Fitting a minibinder to a GCN5-related N-acetyltransferase

Greasy side chains and charged ones lie close together at this site on a GCN5-related N-acetyltransferase from Rhodobacterales. Its helices offer alanine, leucine and phenylalanine, while the neighboring strands and loops mix more nonpolar groups with arginines and acids. A binder has to cover the oily surface without stranding a charge away from water or a partner.

The target sequence is: MTGLNRSATLLLGQIRPYTLHDRDAVERLNKRYYEDEHGFDASFSRAMSGALDQIGLAIQSTTGIGWVLIDNNEVAGSLFLTPERRGTGRIRLFFVRSDLQGRGLGAALMAQCLQAATPLWFQTILVSTFTVHDAACALYLKSGFVQAQRSDCRVFGRDLMQVDFVRSNADG

The starting design, a 75-residue minibinder, is: MLTEEIKKQLLKAGYPDADEDEVMLAIRYYKVKYKKDNPDFTPNDDEFLLFVIGTPEFKKFYKDFLENKKISRLF

Predicted starting complex, target first:
Amino acid sequence: MTGLNRSATLLLGQIRPYTLHDRDAVERLNKRYYEDEHGFDASFSRAMSGALDQIGLAIQSTTGIGWVLIDNNEVAGSLFLTPERRGTGRIRLFFVRSDLQGRGLGAALMAQCLQAATPLWFQTILVSTFTVHDAACALYLKSGFVQAQRSDCRVFGRDLMQVDFVRSNADG
Amino acid sequence: MLTEEIKKQLLKAGYPDADEDEVMLAIRYYKVKYKKDNPDFTPNDDEFLLFVIGTPEFKKFYKDFLENKKISRLF
Repeated sequence: MTGLNRSATLLLGQIRPYTLHDRDAVERLNKRYYEDEHGFDASFSRAMSGALDQIGLAIQSTTGIGWVLIDNNEVAGSLFLTPERRGTGRIRLFFVRSDLQGRGLGAALMAQCLQAATPLWFQTILVSTFTVHDAACALYLKSGFVQAQRSDCRVFGRDLMQVDFVRSNADG
Repeated sequence: MLTEEIKKQLLKAGYPDADEDEVMLAIRYYKVKYKKDNPDFTPNDDEFLLFVIGTPEFKKFYKDFLENKKISRLF
């Protein structure tokens, strides 16, 4: 990211490494967005609690990494890159608080993620989301991911269309 | 990469279809949990696998690990 200019720096907010002290704030942000704003049922909270526990284990074992976006001393977004299998990482819990979207902050989190793939030995990066998340899908495409497949799913009390994205991490 | 002896022990302990990469990732995660209660315990990953593979505690952890991996792919 050595090419960032002063205007981009002023727009990015503060991105720093995630630590386990950030867990509850990340959990609250995702719960508010998915359950309160988008109608997911309580099974989402249970799955996310398990996901954050595994992310914590990935970080503590140094097999994965995460970042948080800070706005006014509060956690306002996150992105985690954790191992899926040998040579392959997965983006998890990628989120920017709604009032901060459209400012390039998601792209800044993505840039941190893509830089970390090399020292973690991920030659491939995966991410899955739902087709209703238009902005996220657009960012993945702009970031060099290609759509691999789509599938219907019934999860969290919802009928959704899952979309899977794949990116090669250079010279892999 | 798992040795033939480790693969044999996995089959014996009831993991006949285990993916090698998933097993070793689960082992790295379980070691973090185990070490919280056993801070002086410093095995390598293969030693730790052989130490825990026959226990019901690891079998439960591994089942939960696989299920969480499946569910959390969505976010």

It meets the target mainly through its second and fourth helices and its C-terminal tail. Each trial mutates the parent sequence, meaning the best design so far, and is judged against it. All structures and binding effects here are model predictions, so experiments might show something different.

Trial 1. N to Q at position 68 gives stronger predicted binding than the parent sequence. In the binder's fourth helix, N68 lies against target G50 and Q54 and hydrogen bonds to the G50 backbone. Glutamine keeps both neighbors but gives up that bond. Its extra methylene may let it sit more comfortably, though the contacts offer no clear explanation. Q68 is carried forward.

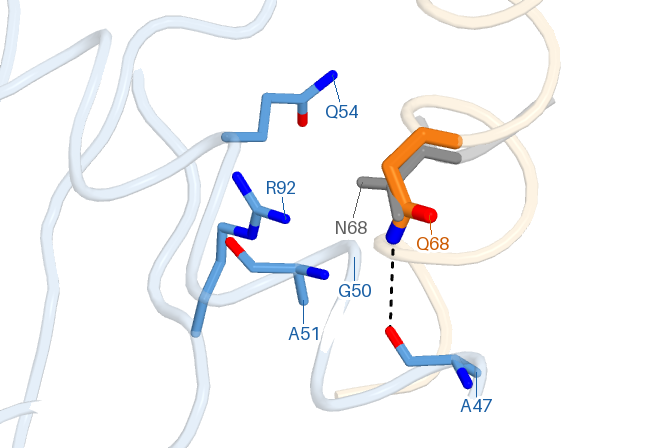
N to Q at binder position 68 near target G50 and Q54, with the old side chain gray, the new one orange and target residues blue. In every panel, a dashed line is a polar contact in that particular model; some don't hold up in repeat predictions, and the text doesn't count them.

Trial 2. L to I at position 25 is predicted to be favorable for binding. Leucine, in the second helix, touches target P83, while isoleucine also reaches E84 and R85. Binder D21 gains contact with R85, although binder Y29 leaves target Q54. Branching closer to the backbone probably fits this stretch of strand better, and I25 joins the parent sequence.

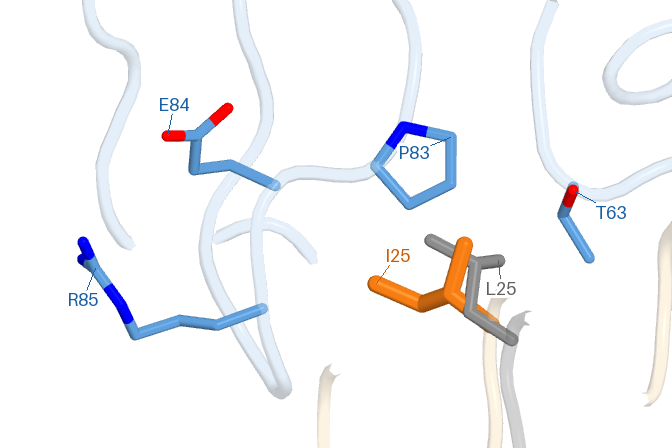
L to I at binder position 25, beside target P83, E84 and R85.

Trial 3. Following M to I at position 24 and Q to Y at position 68, the binder is expected to hold the target more tightly. Neither residue at 24 makes lasting target contact. In the parent's model, Q68 touches target G50 and Q54 and hydrogen bonds to the A47 backbone, whereas tyrosine lies against A51, Q54 and R92. Binder F75 also gains a backbone hydrogen bond with target L93. An aromatic ring suits a spot between a small nonpolar residue and an arginine, but the two mutations arrive together and neither can take sole credit. Both are kept.

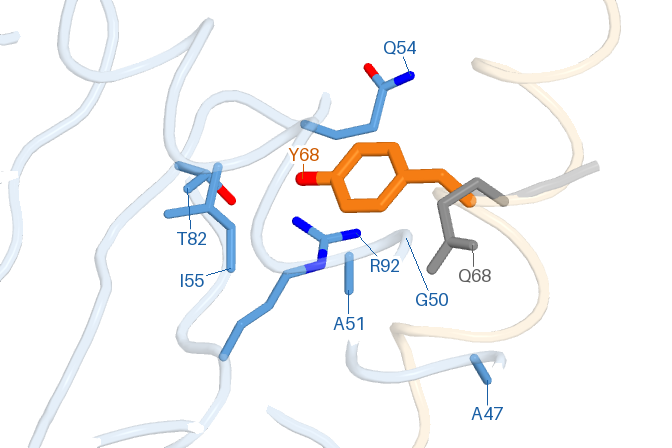
Q to Y at binder position 68, among target A51, Q54 and R92.

Trial 4. Modelling I to E at position 71 suggests essentially unchanged binding. Isoleucine, in the fourth helix, touches target A47 and F156, and glutamate keeps only A47. Accepting a charge here hints that the position is partly open to water. The parent sequence keeps I71.

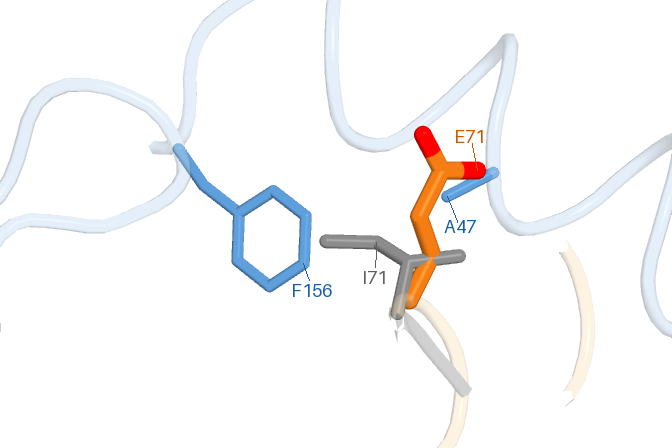
I to E at binder position 71, near target A47 and F156.

Trial 5. The sequence containing F to L at position 65 is predicted to bind far more loosely. This fourth-helix phenylalanine only grazes target Q54, and leucine actually makes fuller contact with it. Elsewhere, binder Y29 loses target P83 and binder Y68 loses target R92. The ring may matter as a support within the binder, holding other side chains in place. F65 stays.

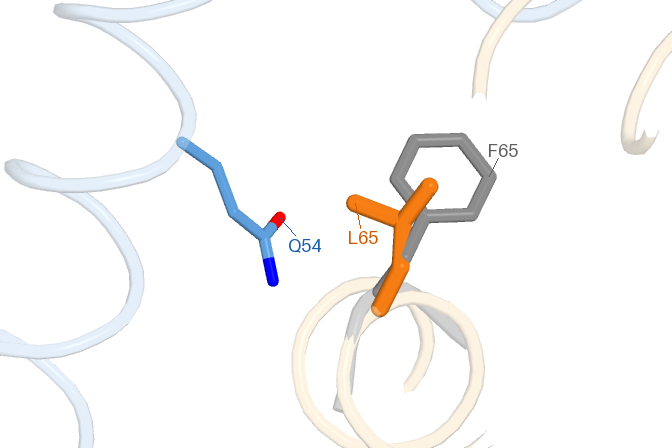
F to L at binder position 65, next to target Q54.

Trial 6. M to E at position 1 comes out equivalent to the parent sequence in predicted binding. The N-terminal methionine rests against target R86. Glutamate could in principle pair with that arginine, but it hardly reaches it and forms no salt bridge. A chain end may be too mobile to contribute much, and the mutation is set aside.

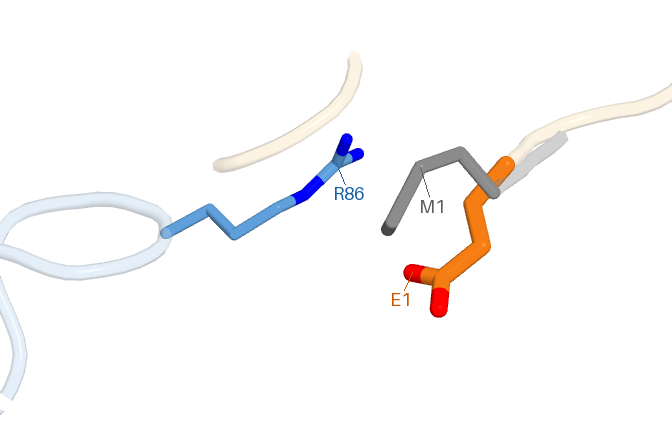
M to E at binder position 1, near target R86.

Trial 7. E to W at position 20 is computed to be neutral for binding. Both side chains merely brush target R86 from the second helix, so the large ring finds little to cover. Nearby, binder D19 and D21 gain salt bridges with target R85, and the D21 hydrogen bond to R86 is rearranged, with no net benefit. E20 remains.

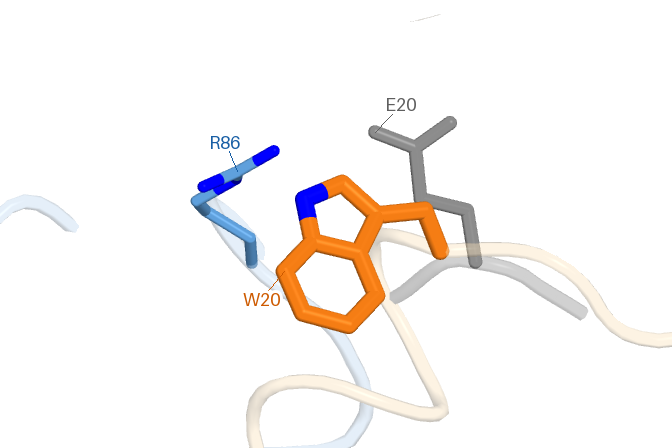
E to W at binder position 20, near target R86.

Trial 8. Following F to M at position 65, the binder is expected to hold the target less tightly. Where phenylalanine skims target Q54, residue 65 now hydrogen bonds to it through its backbone. However, binder Y68 again loses target R92, and binder F75 loses target A51 and its bond with L93. Methionine costs less than leucine, but both results fit a supporting role for the ring, which is retained.

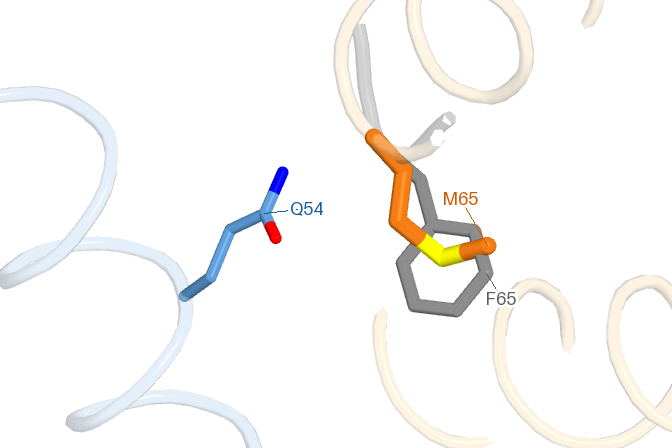
F to M at binder position 65, next to target Q54.

Trial 9. Modelling Y to A at position 68 together with S to D at position 72 suggests poorer binding. Alanine keeps target Q54 but loses the tyrosine's contacts with A51 and R92. One helical turn along, aspartate touches both of those residues and replaces the serine's hydrogen bond to R92 with a salt bridge. Binder R73 loses its own salt bridge with target D164. The new charge pair does not rescue the combination, and either mutation could be responsible. Neither is kept.

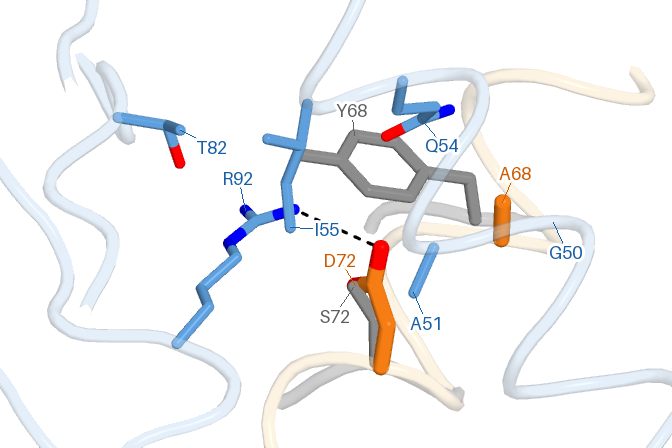
Y to A at binder position 68 and S to D at position 72, near target A51, Q54 and R92.

Trial 10. The sequence containing R to N at position 28 and F to Q at position 75 is predicted to bind far more loosely. Binder R28, in the second helix, touches target T63, while asparagine finds no lasting partner. The C-terminal F75 nestles among target F44, A47, M48, A51, L93 and F156. Glutamine leaves this pocket for target F95, and the whole binder shifts. Losing a buried ring is the likelier cause, though this pair cannot establish that. Both mutations are dropped.

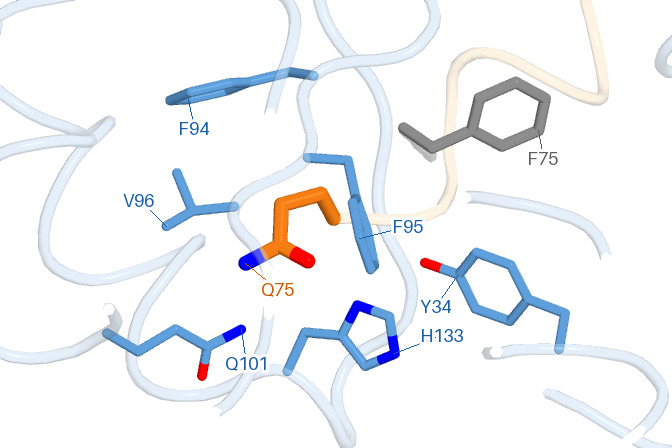
F to Q at binder position 75, with the old binder laid onto the new pose near target Y34, F94 and F95.

Trial 11. I to V at position 71 matches the parent sequence in predicted binding. Valine is one carbon smaller yet still reaches target A47 and F156. Together with the glutamate result, this suggests an undemanding position. The parent sequence is unchanged.

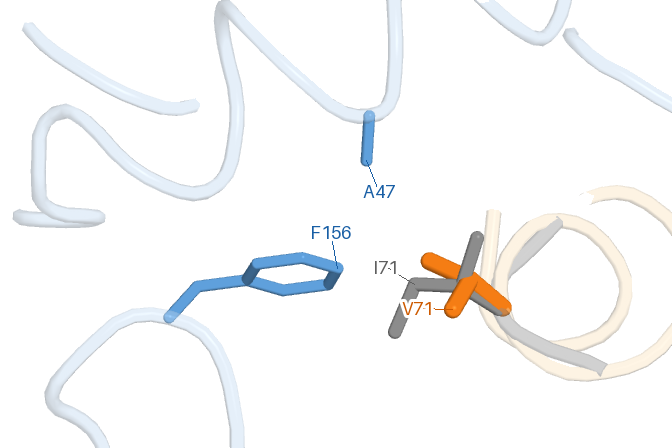
I to V at binder position 71, near target A47 and F156.

Trial 12. E to D at position 20 combined with S to N at position 72 is predicted to be unfavorable for binding. The shorter acid loses a faint contact with target R86. Asparagine loses the serine's hydrogen bond to target R92 without finding another steady partner, and binder Y68 comes away from target A51 and R92. Since position 20 tolerates tryptophan, suspicion falls on 72, but neither mutation is tested alone. The pair is discarded.

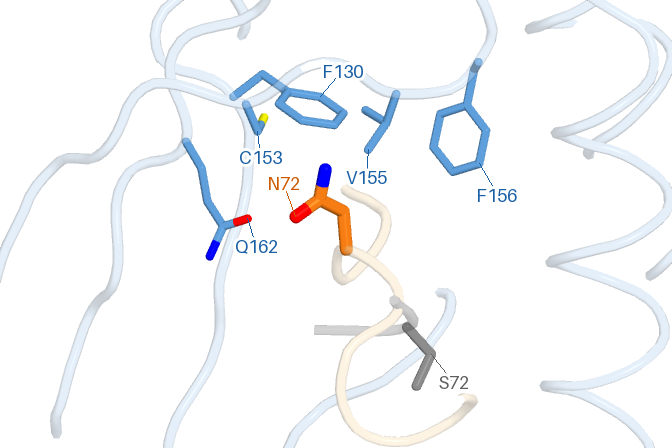
S to N at binder position 72, with the old binder laid onto the new pose near target F130, V155, F156 and Q162.

Trial 13. Following V to M at position 32, the binder is expected to hold the target much less tightly. Valine, in the second helix, fits against L57, Q60 and S61 on a target helix. Methionine keeps the polar pair but loses L57, while binder Y29 loses target P83 and binder Y68 loses target A51 and Q54. The longer chain probably fits poorly where the helices meet, disturbing contacts farther away. V32 stays.

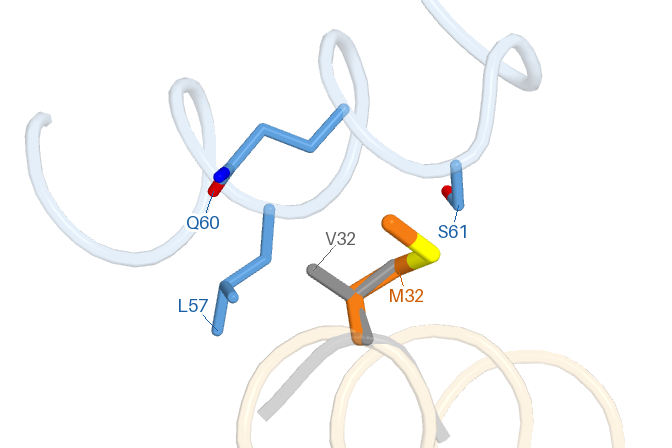
V to M at binder position 32, against target L57, Q60 and S61.

Trial 14. Modelling F to R at position 75 suggests far poorer binding. Arginine abandons the phenylalanine's pocket and the backbone bond with target L93, and instead touches and hydrogen bonds to target Y33. The binder shifts again, pulling its V32 off target Q60 and S61. This time position 75 changes alone, which supports the idea that the oily pocket anchors the complex and is a poor home for polar or charged groups. F75 is retained.

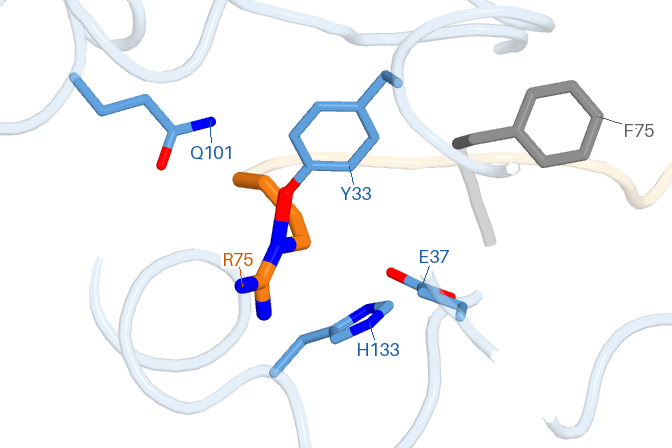
F to R at binder position 75, with the old binder laid onto the new pose near target Y33, E37, Q101 and H133.

Trial 15. The sequence containing R to T at position 28 and S to D at position 72 is predicted to bind more loosely. Threonine only skims target S61 and T63, where arginine rests against T63. Aspartate again trades the serine's hydrogen bond for a salt bridge with target R92, but here it also sits near the like charge of target E84. Repulsion may offset the attraction, though the change at 28 could also be to blame. Neither goes forward.

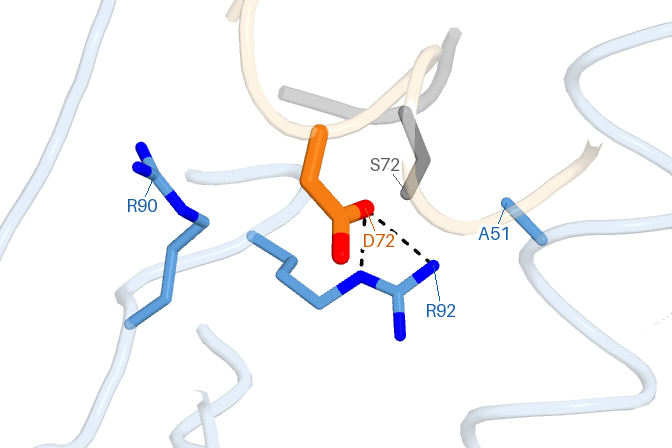
S to D at binder position 72, near target A51, R90 and R92.

Trial 16. Y to F at position 29 is level with the parent sequence in predicted binding. This second-helix ring keeps target L57, A58 and P83 and adds Q54. The tyrosine hydroxyl appears dispensable, as makes sense among mostly nonpolar neighbors. With no clear gain, Y29 remains.

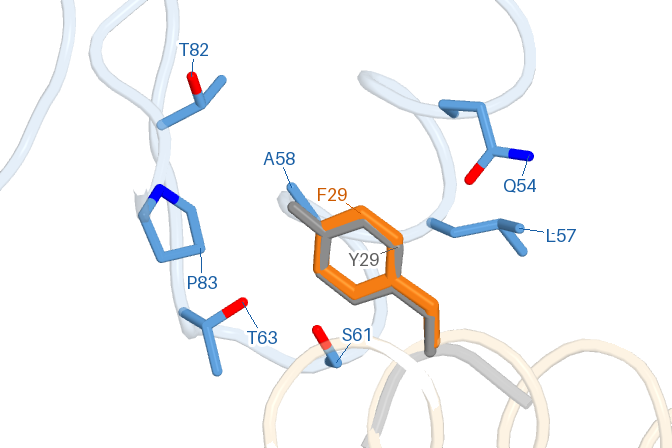
Y to F at binder position 29, among target Q54, L57, A58 and P83.

Trial 17. L to A at position 74 is computed to be neutral for binding. Leucine, at the end of the fourth helix, touches target F130, V155, F156 and Q162. Alanine loses V155 and F156 but gains S128, and binder Y68 exchanges its usual partners for target A47. The contacts do not explain why so much change costs so little. The parent sequence keeps L74.

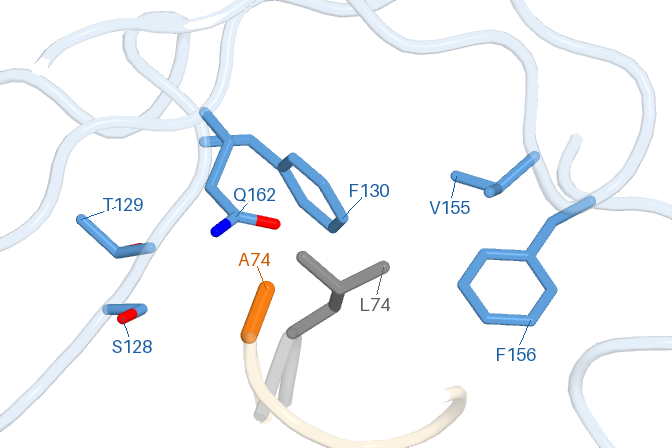
L to A at binder position 74, near target S128, F130, V155, F156 and Q162.

The best design overall is the one from trial 3, with M to I at position 24, L to I at position 25 and N to Y at position 68. Its predicted binding is far better than that of the starting design, and its interface is modelled with confidence.

The final sequence is: MLTEEIKKQLLKAGYPDADEDEVIIAIRYYKVKYKKDNPDFTPNDDEFLLFVIGTPEFKKFYKDFLEYKKISRLF

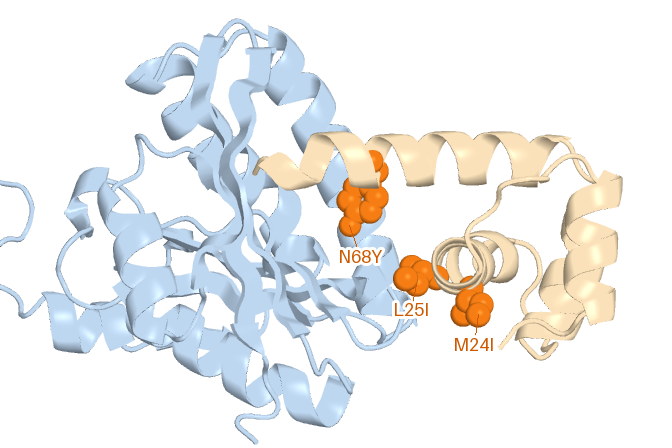
The whole final complex, with the target pale blue, the binder pale orange and the side chains that differ from the start as orange spheres.

The predictions favor a binder that places F75 in the nonpolar pocket around target F44, M48, L93 and F156, with compact V32 against target L57 and branched I25 beside target P83. They favor phenylalanine over leucine or methionine at binder position 65, despite its slight target contact. Near target R92 they lean toward binder Y68 and a small, hydrogen-bonding S72, although that evidence comes from paired mutations.

There is more freedom at binder positions 1, 20, 71 and 74, and either tyrosine or phenylalanine serves at 29. The predictions argue against a polar or charged side chain at 75, a long one at 32 and losing the ring at 65. They also caution against aspartate or asparagine at 72, since even the designs that gain a salt bridge there are expected to bind more weakly.